The starting design is a 66-residue minibinder that lays its strands and a helix against the chemotaxis protein CheW from a Methylobacteriaceae bacterium.

Target sequence: MLFLLFRLGDDCYALDCARVVEILPLLAIKKMLQAPPGIAGMLNYHGSLVPIVDLSEVALGRPAEARLSTRIVLARHGEEGREPTLFGMIAENATETLRCEPADFEFREGASNAHPGPLLAGPHGPVQRMDISGLLPASVNAFLSGQPAVR

Starting binder: NIFDEKEIEGFRVAQVVILSNGRIRIVLENKDSYFLFFDAPKDVSLDEFRKAVRDRYKEIIALANQ

Predicted starting complex, target first:
């Protein structure tokens, strides 16, 4: 399996590239005054408005840094048995992939943090497998589920 | 044959997967860490695919320069 690596502060995460539609450079996002916290705004992607989440805002309470390595990751959002919707994530240092097997991720329990999960020894230290819906607040997941389905 | 290509239009072939619907998923990466994702029919011609890669990369670079 191929994973996209990215950072949330000092932590490294792996997103299954099967969930990824496209990776765009960081673009200016038009803010929405009525969107839940963590929604950076909307992006016009091939004529469709796509909601964009700032992962650093959601997970860390601060905006993602605007570096060349910061990318917009377009991905599918939705539960099994429902039509997925398209959304974007602003992700820091989204510039590397890792090829590994799902079984290479091992559960590591050593701290009472809110996000225990499978870990992998990555090229730059431990890598946590990302669960999109599990990482996002309920208000953000609800907002994303209200968007048009991905065709 | 696209399955035999190691490099296309300056991009390294990072992944090629046959999907359950019979289409192929192709992930490309270049030296500047730009990634291209394609979902294509299994019988896509190499010439058609090369053009798609050039066009998509040109679009990505135009976005990066805004």
């Amino acid at each position: 399996m191929l994973f996209l690596l990215f950072r949330l502060g000092d932590d490294c995460y792996a997103l299954d590239c099967a969930r990824v539609v496209e990776i765009l450079p960081l673009l200016a996002i038009k803010k929405m005054l009525q969107a839940p916290p963590g929604i950076a705004g909307m992006l016009n992607y091939h004529g469709s408005l796509v909601p964009i989440v700032d992962l650093s805002e959601v997970a860390l309470g601060r905006p993602a840094e605007a570096r060349l390595s910061t990318r917009i990751v377009l991905a599918r959002h939705g539960e099994e048995g429902r039509e997925p919707t398209l959304f974007g994530m602003i992700a820091e240092n989204a510039t590397e992939t890792l090829r590994c097997e799902p079984a290479d991720f091992e559960f590591r329990e050593g701290a009472s943090n809110a996000h225990p999960g499978p870990l992998l020894a990555g090229p730059h230290g431990p890598v946590q497998r990302m669960d999109i819906s599990g990482l996002l607040p309920a208000s953000v997941n609800a907002f994303l589920s209200g968007q048009p389905a991905v065709r | 044959n696209i399955f035999d290509e190691k490099e296309i239009e300056g991009f390294r072939v990072a992944q090629v997967v046959i999907l359950s619907n019979g289409r192929i998923r192709i992930v490309l990466e270049n030296k500047d860490s730009y990634f291209l994702f394609f979902d294509a029919p299994k019988d896509v011609s190499l010439d058609e695919f090369r053009k798609a890669v050039r066009d998509r990369y040109k679009e990505i670079i135009a976005l990066a320069n805004q």

All structures and effects described here are computed predictions, with no binding measured.

On the binder's third strand, Phe35 and Phe37 rest against the target around Ile23, while Ser33 hydrogen bonds to target Arg71 and Thr95. From the first two strands, Gln15 and Val27 meet target Leu2, and Ala14 and Arg25 add hydrogen bonds. The binder's helix pairs Arg56 with target Glu22 and sets Leu63 and Ala64 against target Pro25. This design is the first baseline, and each round mutates the best design so far.

Round 1 tries Ala64→Glu, and predicted affinity is much lower. The small helix residue sits against target Pro25, whereas with glutamate the binder cannot be placed reliably. A longer, charged side chain probably fits poorly against that nonpolar ring.

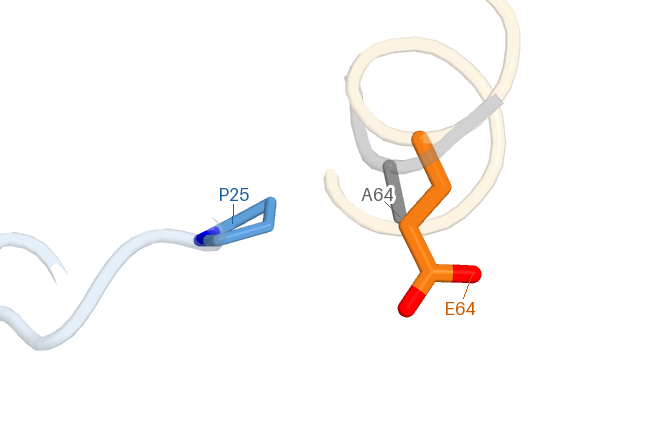
Ala64→Glu near target Pro25, overlaid on the baseline pose, with the old side chain gray, the new one orange and target residues blue. Throughout, dashed lines are the polar contacts of just the one model drawn; the text follows the consensus of the predictions, so the two can differ.

In round 2, Val27→Tyr is predicted to be severely damaging. Valine touches target Leu2 from the second strand, and the variant has no dependable docking arrangement. The bulky phenol ring may need more room than this site offers.

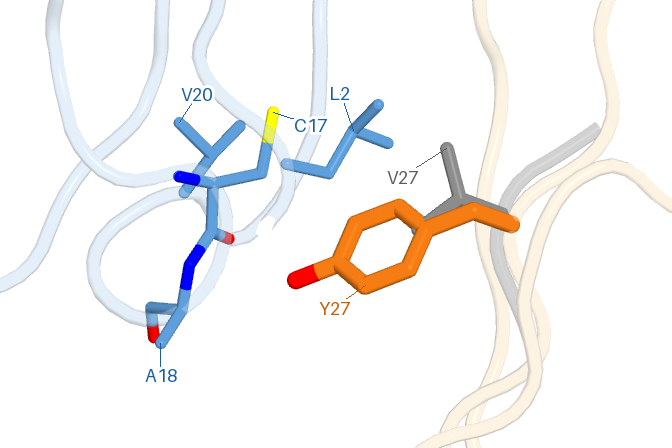
Val27→Tyr on the baseline pose, with target Leu2, Cys17, Ala18 and Val20.

Round 3, Phe35→Ser, brings a large predicted loss. Phenylalanine covers target Ile23 and the strand from Thr95 to Thr97. With serine the binder's position becomes uncertain, presumably because a small polar group cannot replace that broad packing surface.

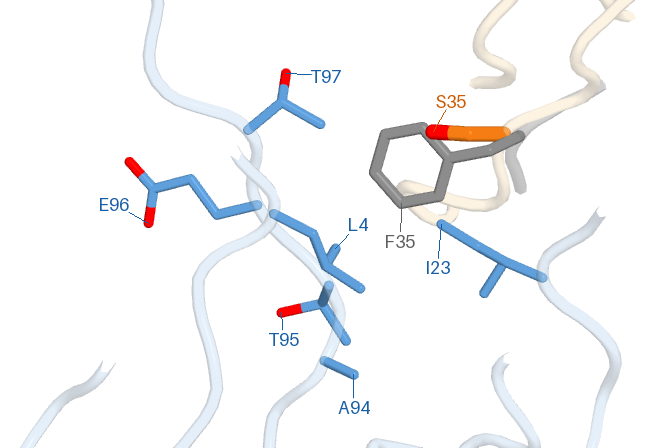
Phe35→Ser beside target Leu4, Ile23 and Ala94 through Thr97.

With Phe37→His in round 4, the modelled interface deteriorates sharply. The original ring lies on target Cys17, Val20, Val21 and Ile23, and no convincing complex emerges after the swap. Histidine is also aromatic, but is likely too polar for this hydrophobic patch.

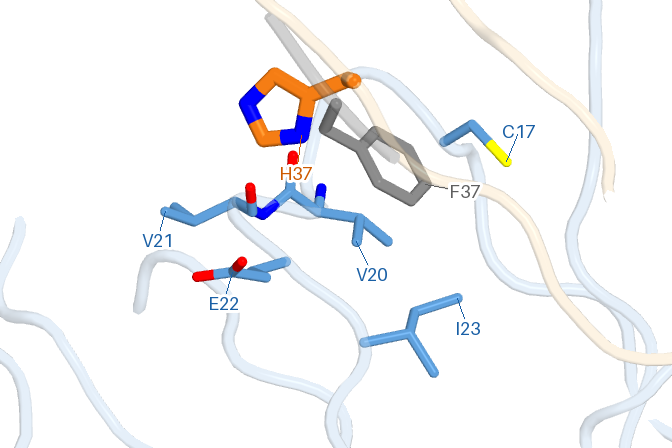
Phe37→His on the baseline pose, with target Cys17 and Val20 through Ile23.

Round 5 introduces Glu59→Pro, which is expected to reduce affinity greatly. Glutamate only grazes target His46, yet the variant loses any clear placement. Proline lacks the backbone hydrogen used in helical bonding, so it may distort the helix that presents other interface residues.

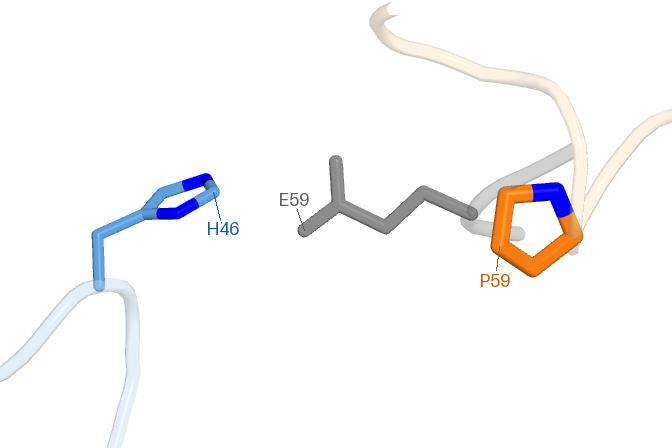
Glu59→Pro overlaid on the baseline pose, near target His46.

Arg56→Met, in round 6, gives far lower predicted affinity. Arginine forms a salt bridge with target Glu22, and with methionine the docking is unresolved. Methionine is long but neutral, which suggests that length alone cannot substitute for the charged tip.

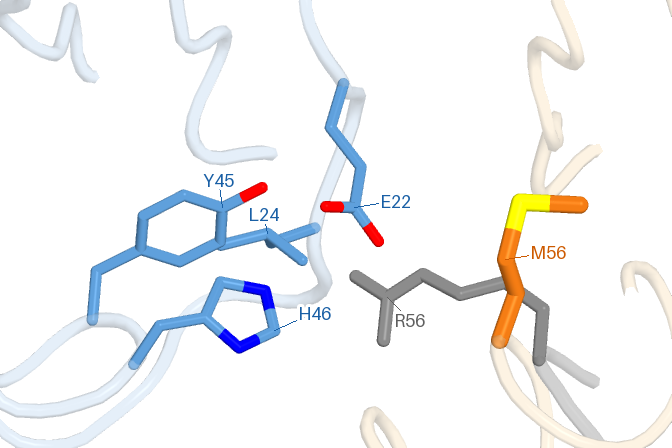
Arg56→Met with target Glu22, Leu24, Tyr45 and His46.

Round 7 tests Tyr34→Gln, a mutation predicted to be highly damaging. Tyrosine merely brushes target Arg71, so its contacts do not explain why the variant finds no reliable position. The ring might help support the third strand.

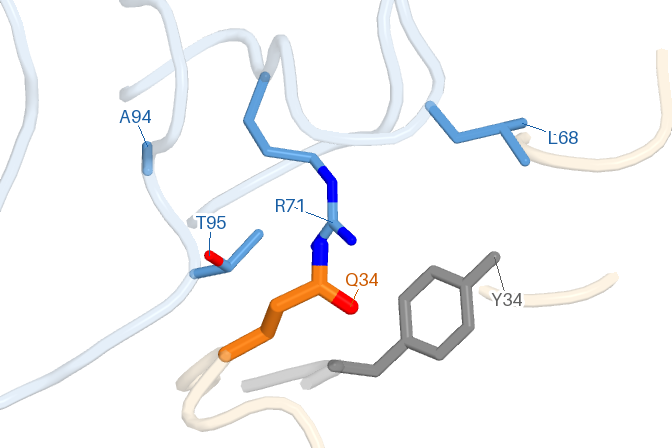
Tyr34→Gln on the baseline pose, with target Leu68, Arg71, Ala94 and Thr95.

In round 8, Leu63→Thr produces a steep predicted loss. Leucine spans target Pro25 and Leu27, while threonine reaches only Leu27. Binder Ile60 now settles against Pro25, but this apparently cannot compensate for a shorter, more polar residue that is also less suited to helices.

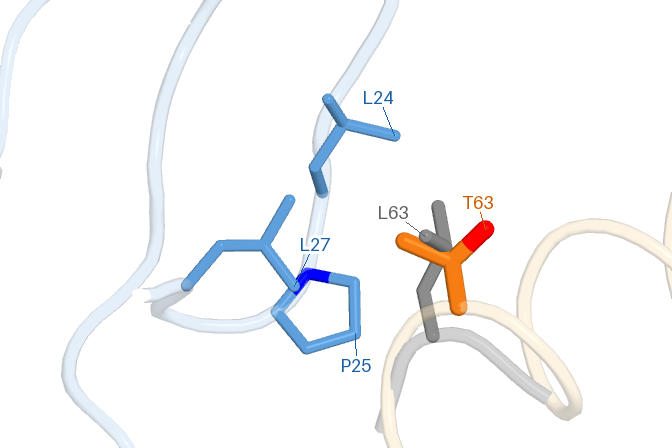
Leu63→Thr beside target Leu24, Pro25 and Leu27.

Round 9 tries Leu63→Lys, and the modelled interface deteriorates badly. Leucine's contact with target Pro25 and Leu27 gives way to an ill-defined complex. Lysine has ample reach, so the two substitutions together point to a need for nonpolar bulk here.

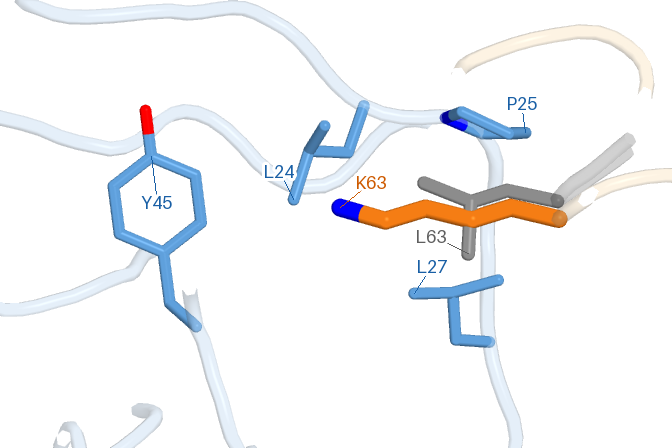
Leu63→Lys on the baseline pose, with target Leu24, Pro25, Leu27 and Tyr45.

For Ile60→Gly in round 10, predicted affinity is much lower. Isoleucine skims the target from Glu22 to Pro25, and the glycine variant cannot be docked with confidence. Those light contacts may add up, and glycine's flexibility could also loosen the helix.

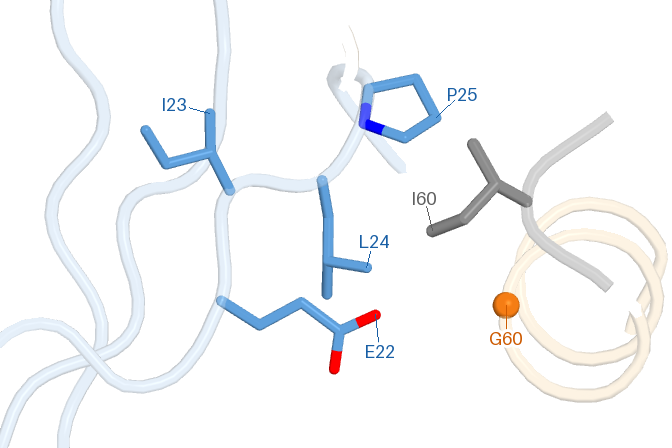
Ile60→Gly facing target Glu22, Ile23, Leu24 and Pro25.

Round 11, Phe35→Ala, is expected to reduce affinity severely. Removing the ring from target Ile23 and Thr95 through Thr97 again leaves the binder without a settled position. Since alanine is nonpolar, the missing ring is a likelier common cause than serine's polarity.

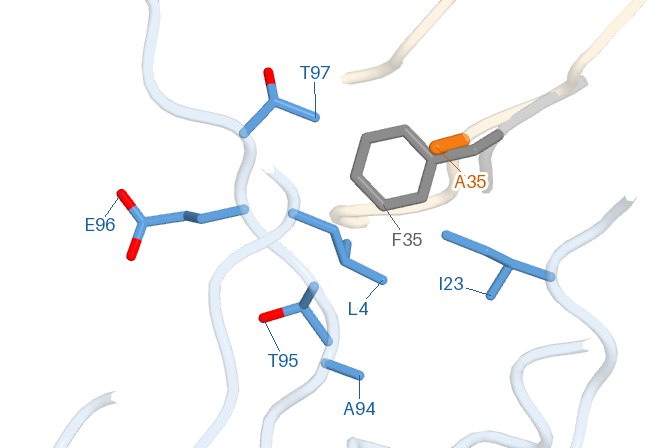
Phe35→Ala beside target Leu4, Ile23 and Ala94 through Thr97.

Round 12 makes the mutation Arg56→Lys, with a large predicted loss. The positive charge remains, yet the pose that held the salt bridge to target Glu22 is no longer assured. Arginine's longer reach and forked hydrogen-bonding group may matter alongside its charge.

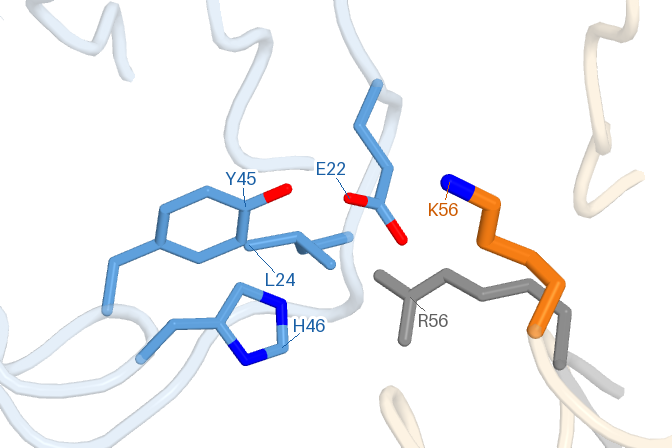
Arg56→Lys with target Glu22, Leu24, Tyr45 and His46.

In round 13, Val27→Ile is predicted to be advantageous. Both side chains lean on target Leu2. Isoleucine keeps the branching that suits a strand and adds a single carbon, plausibly filling space where tyrosine is too large. This variant becomes the baseline.

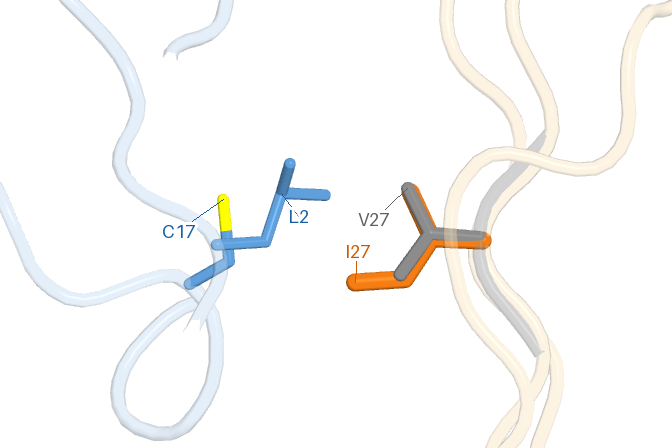
Val27→Ile next to target Leu2 and Cys17.

Round 14 adds Gln15→Lys, and predicted affinity falls far below the new baseline. Glutamine lies against target Leu2, whereas the lysine variant has no trustworthy placement. A full charge may be unwelcome beside this hydrophobic residue. Gln15 stays.

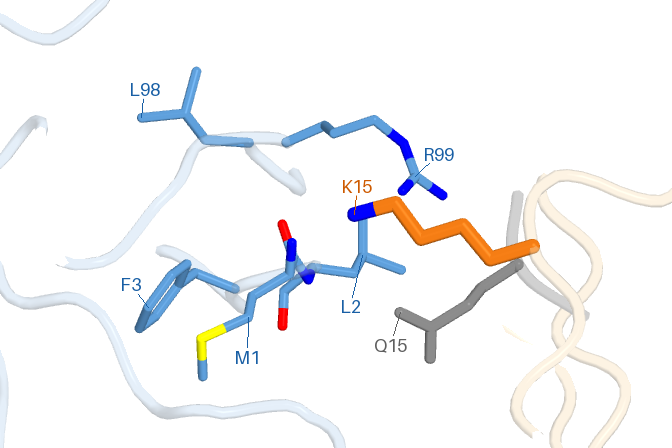
Gln15→Lys on the baseline pose, with target Met1, Leu2, Phe3, Leu98 and Arg99.

Arg25→Asn, in round 15, is predicted to be tolerated, with little change either way. Arginine hydrogen bonds to the backbone of target Cys17 and Val20 and touches Ala18, while asparagine makes no lasting contact. Those interactions seem to offer little net benefit, perhaps because water can satisfy the same groups. The baseline keeps Arg25.

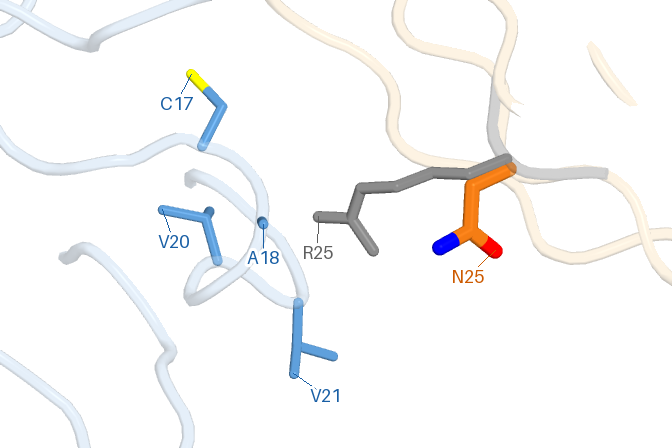
Arg25→Asn near target Cys17, Ala18, Val20 and Val21.

With Ala14→Leu in round 16, the modelled interface improves. The backbone hydrogen bond to target Arg99 persists, and the larger side chain now reaches target Leu2. This extra hydrophobic contact appears to outweigh the loss of a baseline hydrogen bond between binder Glu29 and target Thr97. Leu14 is carried forward with Ile27.

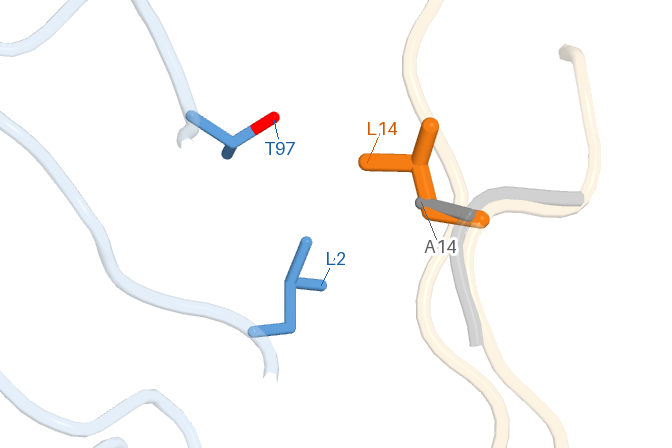
Ala14→Leu beside target Leu2 and Thr97.

Round 17 applies Arg56→Met to this baseline, and predicted affinity is lower. The salt bridge to target Glu22 disappears, and methionine finds no consistent partner. The penalty is milder than in round 6, possibly because better packing around target Leu2 helps hold the binder in place. Arg56 stays.

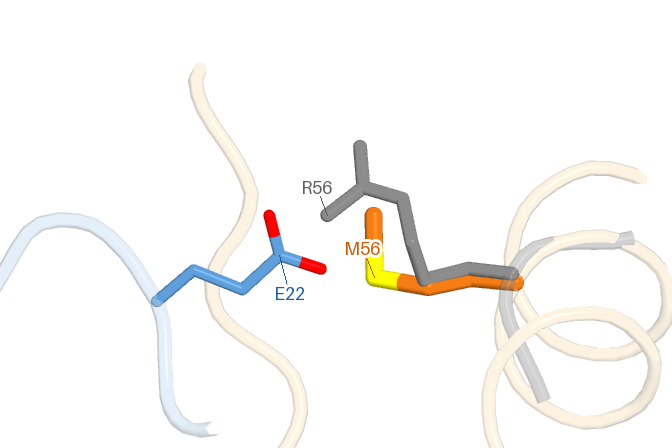
Arg56→Met opposite target Glu22.

In round 18, Arg25→Lys leaves predicted affinity essentially unchanged. Lysine keeps the hydrogen bonds to the backbone of target Cys17 and Val20, bonds to that of Ala18 too, and avoids arginine's close approach to the similarly charged target Arg76. As with asparagine, altered contacts here seem to matter little, and the baseline stands.

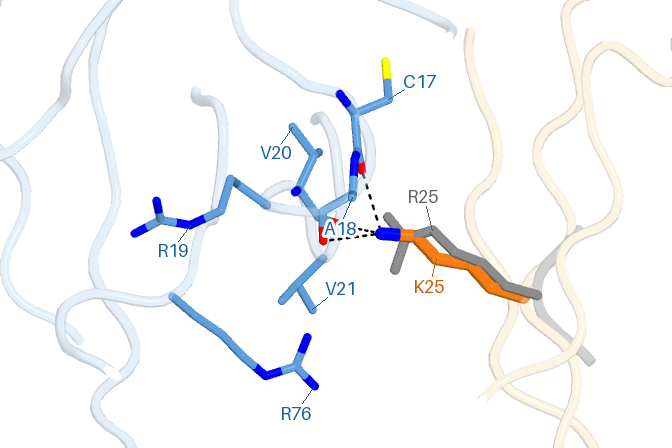
Arg25→Lys with target Cys17 through Val21 and Arg76.

The best design overall carries Ala14→Leu/Val27→Ile, with a confidently modelled interface and a large predicted gain over the start.

Final binder: NIFDEKEIEGFRVLQVVILSNGRIRIILENKDSYFLFFDAPKDVSLDEFRKAVRDRYKEIIALANQ

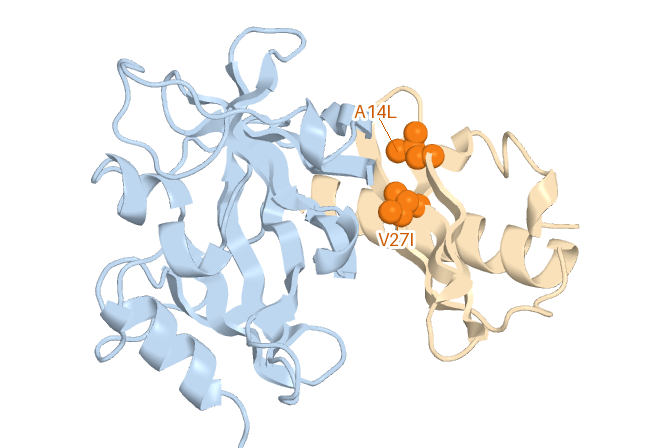
The whole final complex, with the target pale blue, the binder pale orange and the side chains from Ala14→Leu/Val27→Ile as orange spheres.

Against this face of CheW, the predictions favor aliphatic side chains around target Leu2: leucine at binder position 14 and isoleucine at 27, beside an uncharged Gln15. On the third strand they favor phenylalanines at 35 and 37 to cover the surface around target Ile23, with Tyr34 retained. The helix does best with Arg56 facing target Glu22 and with nonpolar Ile60, Leu63 and a small Ala64 around target Pro25. Binder position 25 is permissive, accepting asparagine or lysine.

The same predictions argue against shrinking the phenylalanines or making them polar, putting tyrosine at 27, bringing charge up to target Leu2 or Pro25, and placing proline or glycine in the contacting stretch of helix. They also discourage replacing Arg56, even with lysine.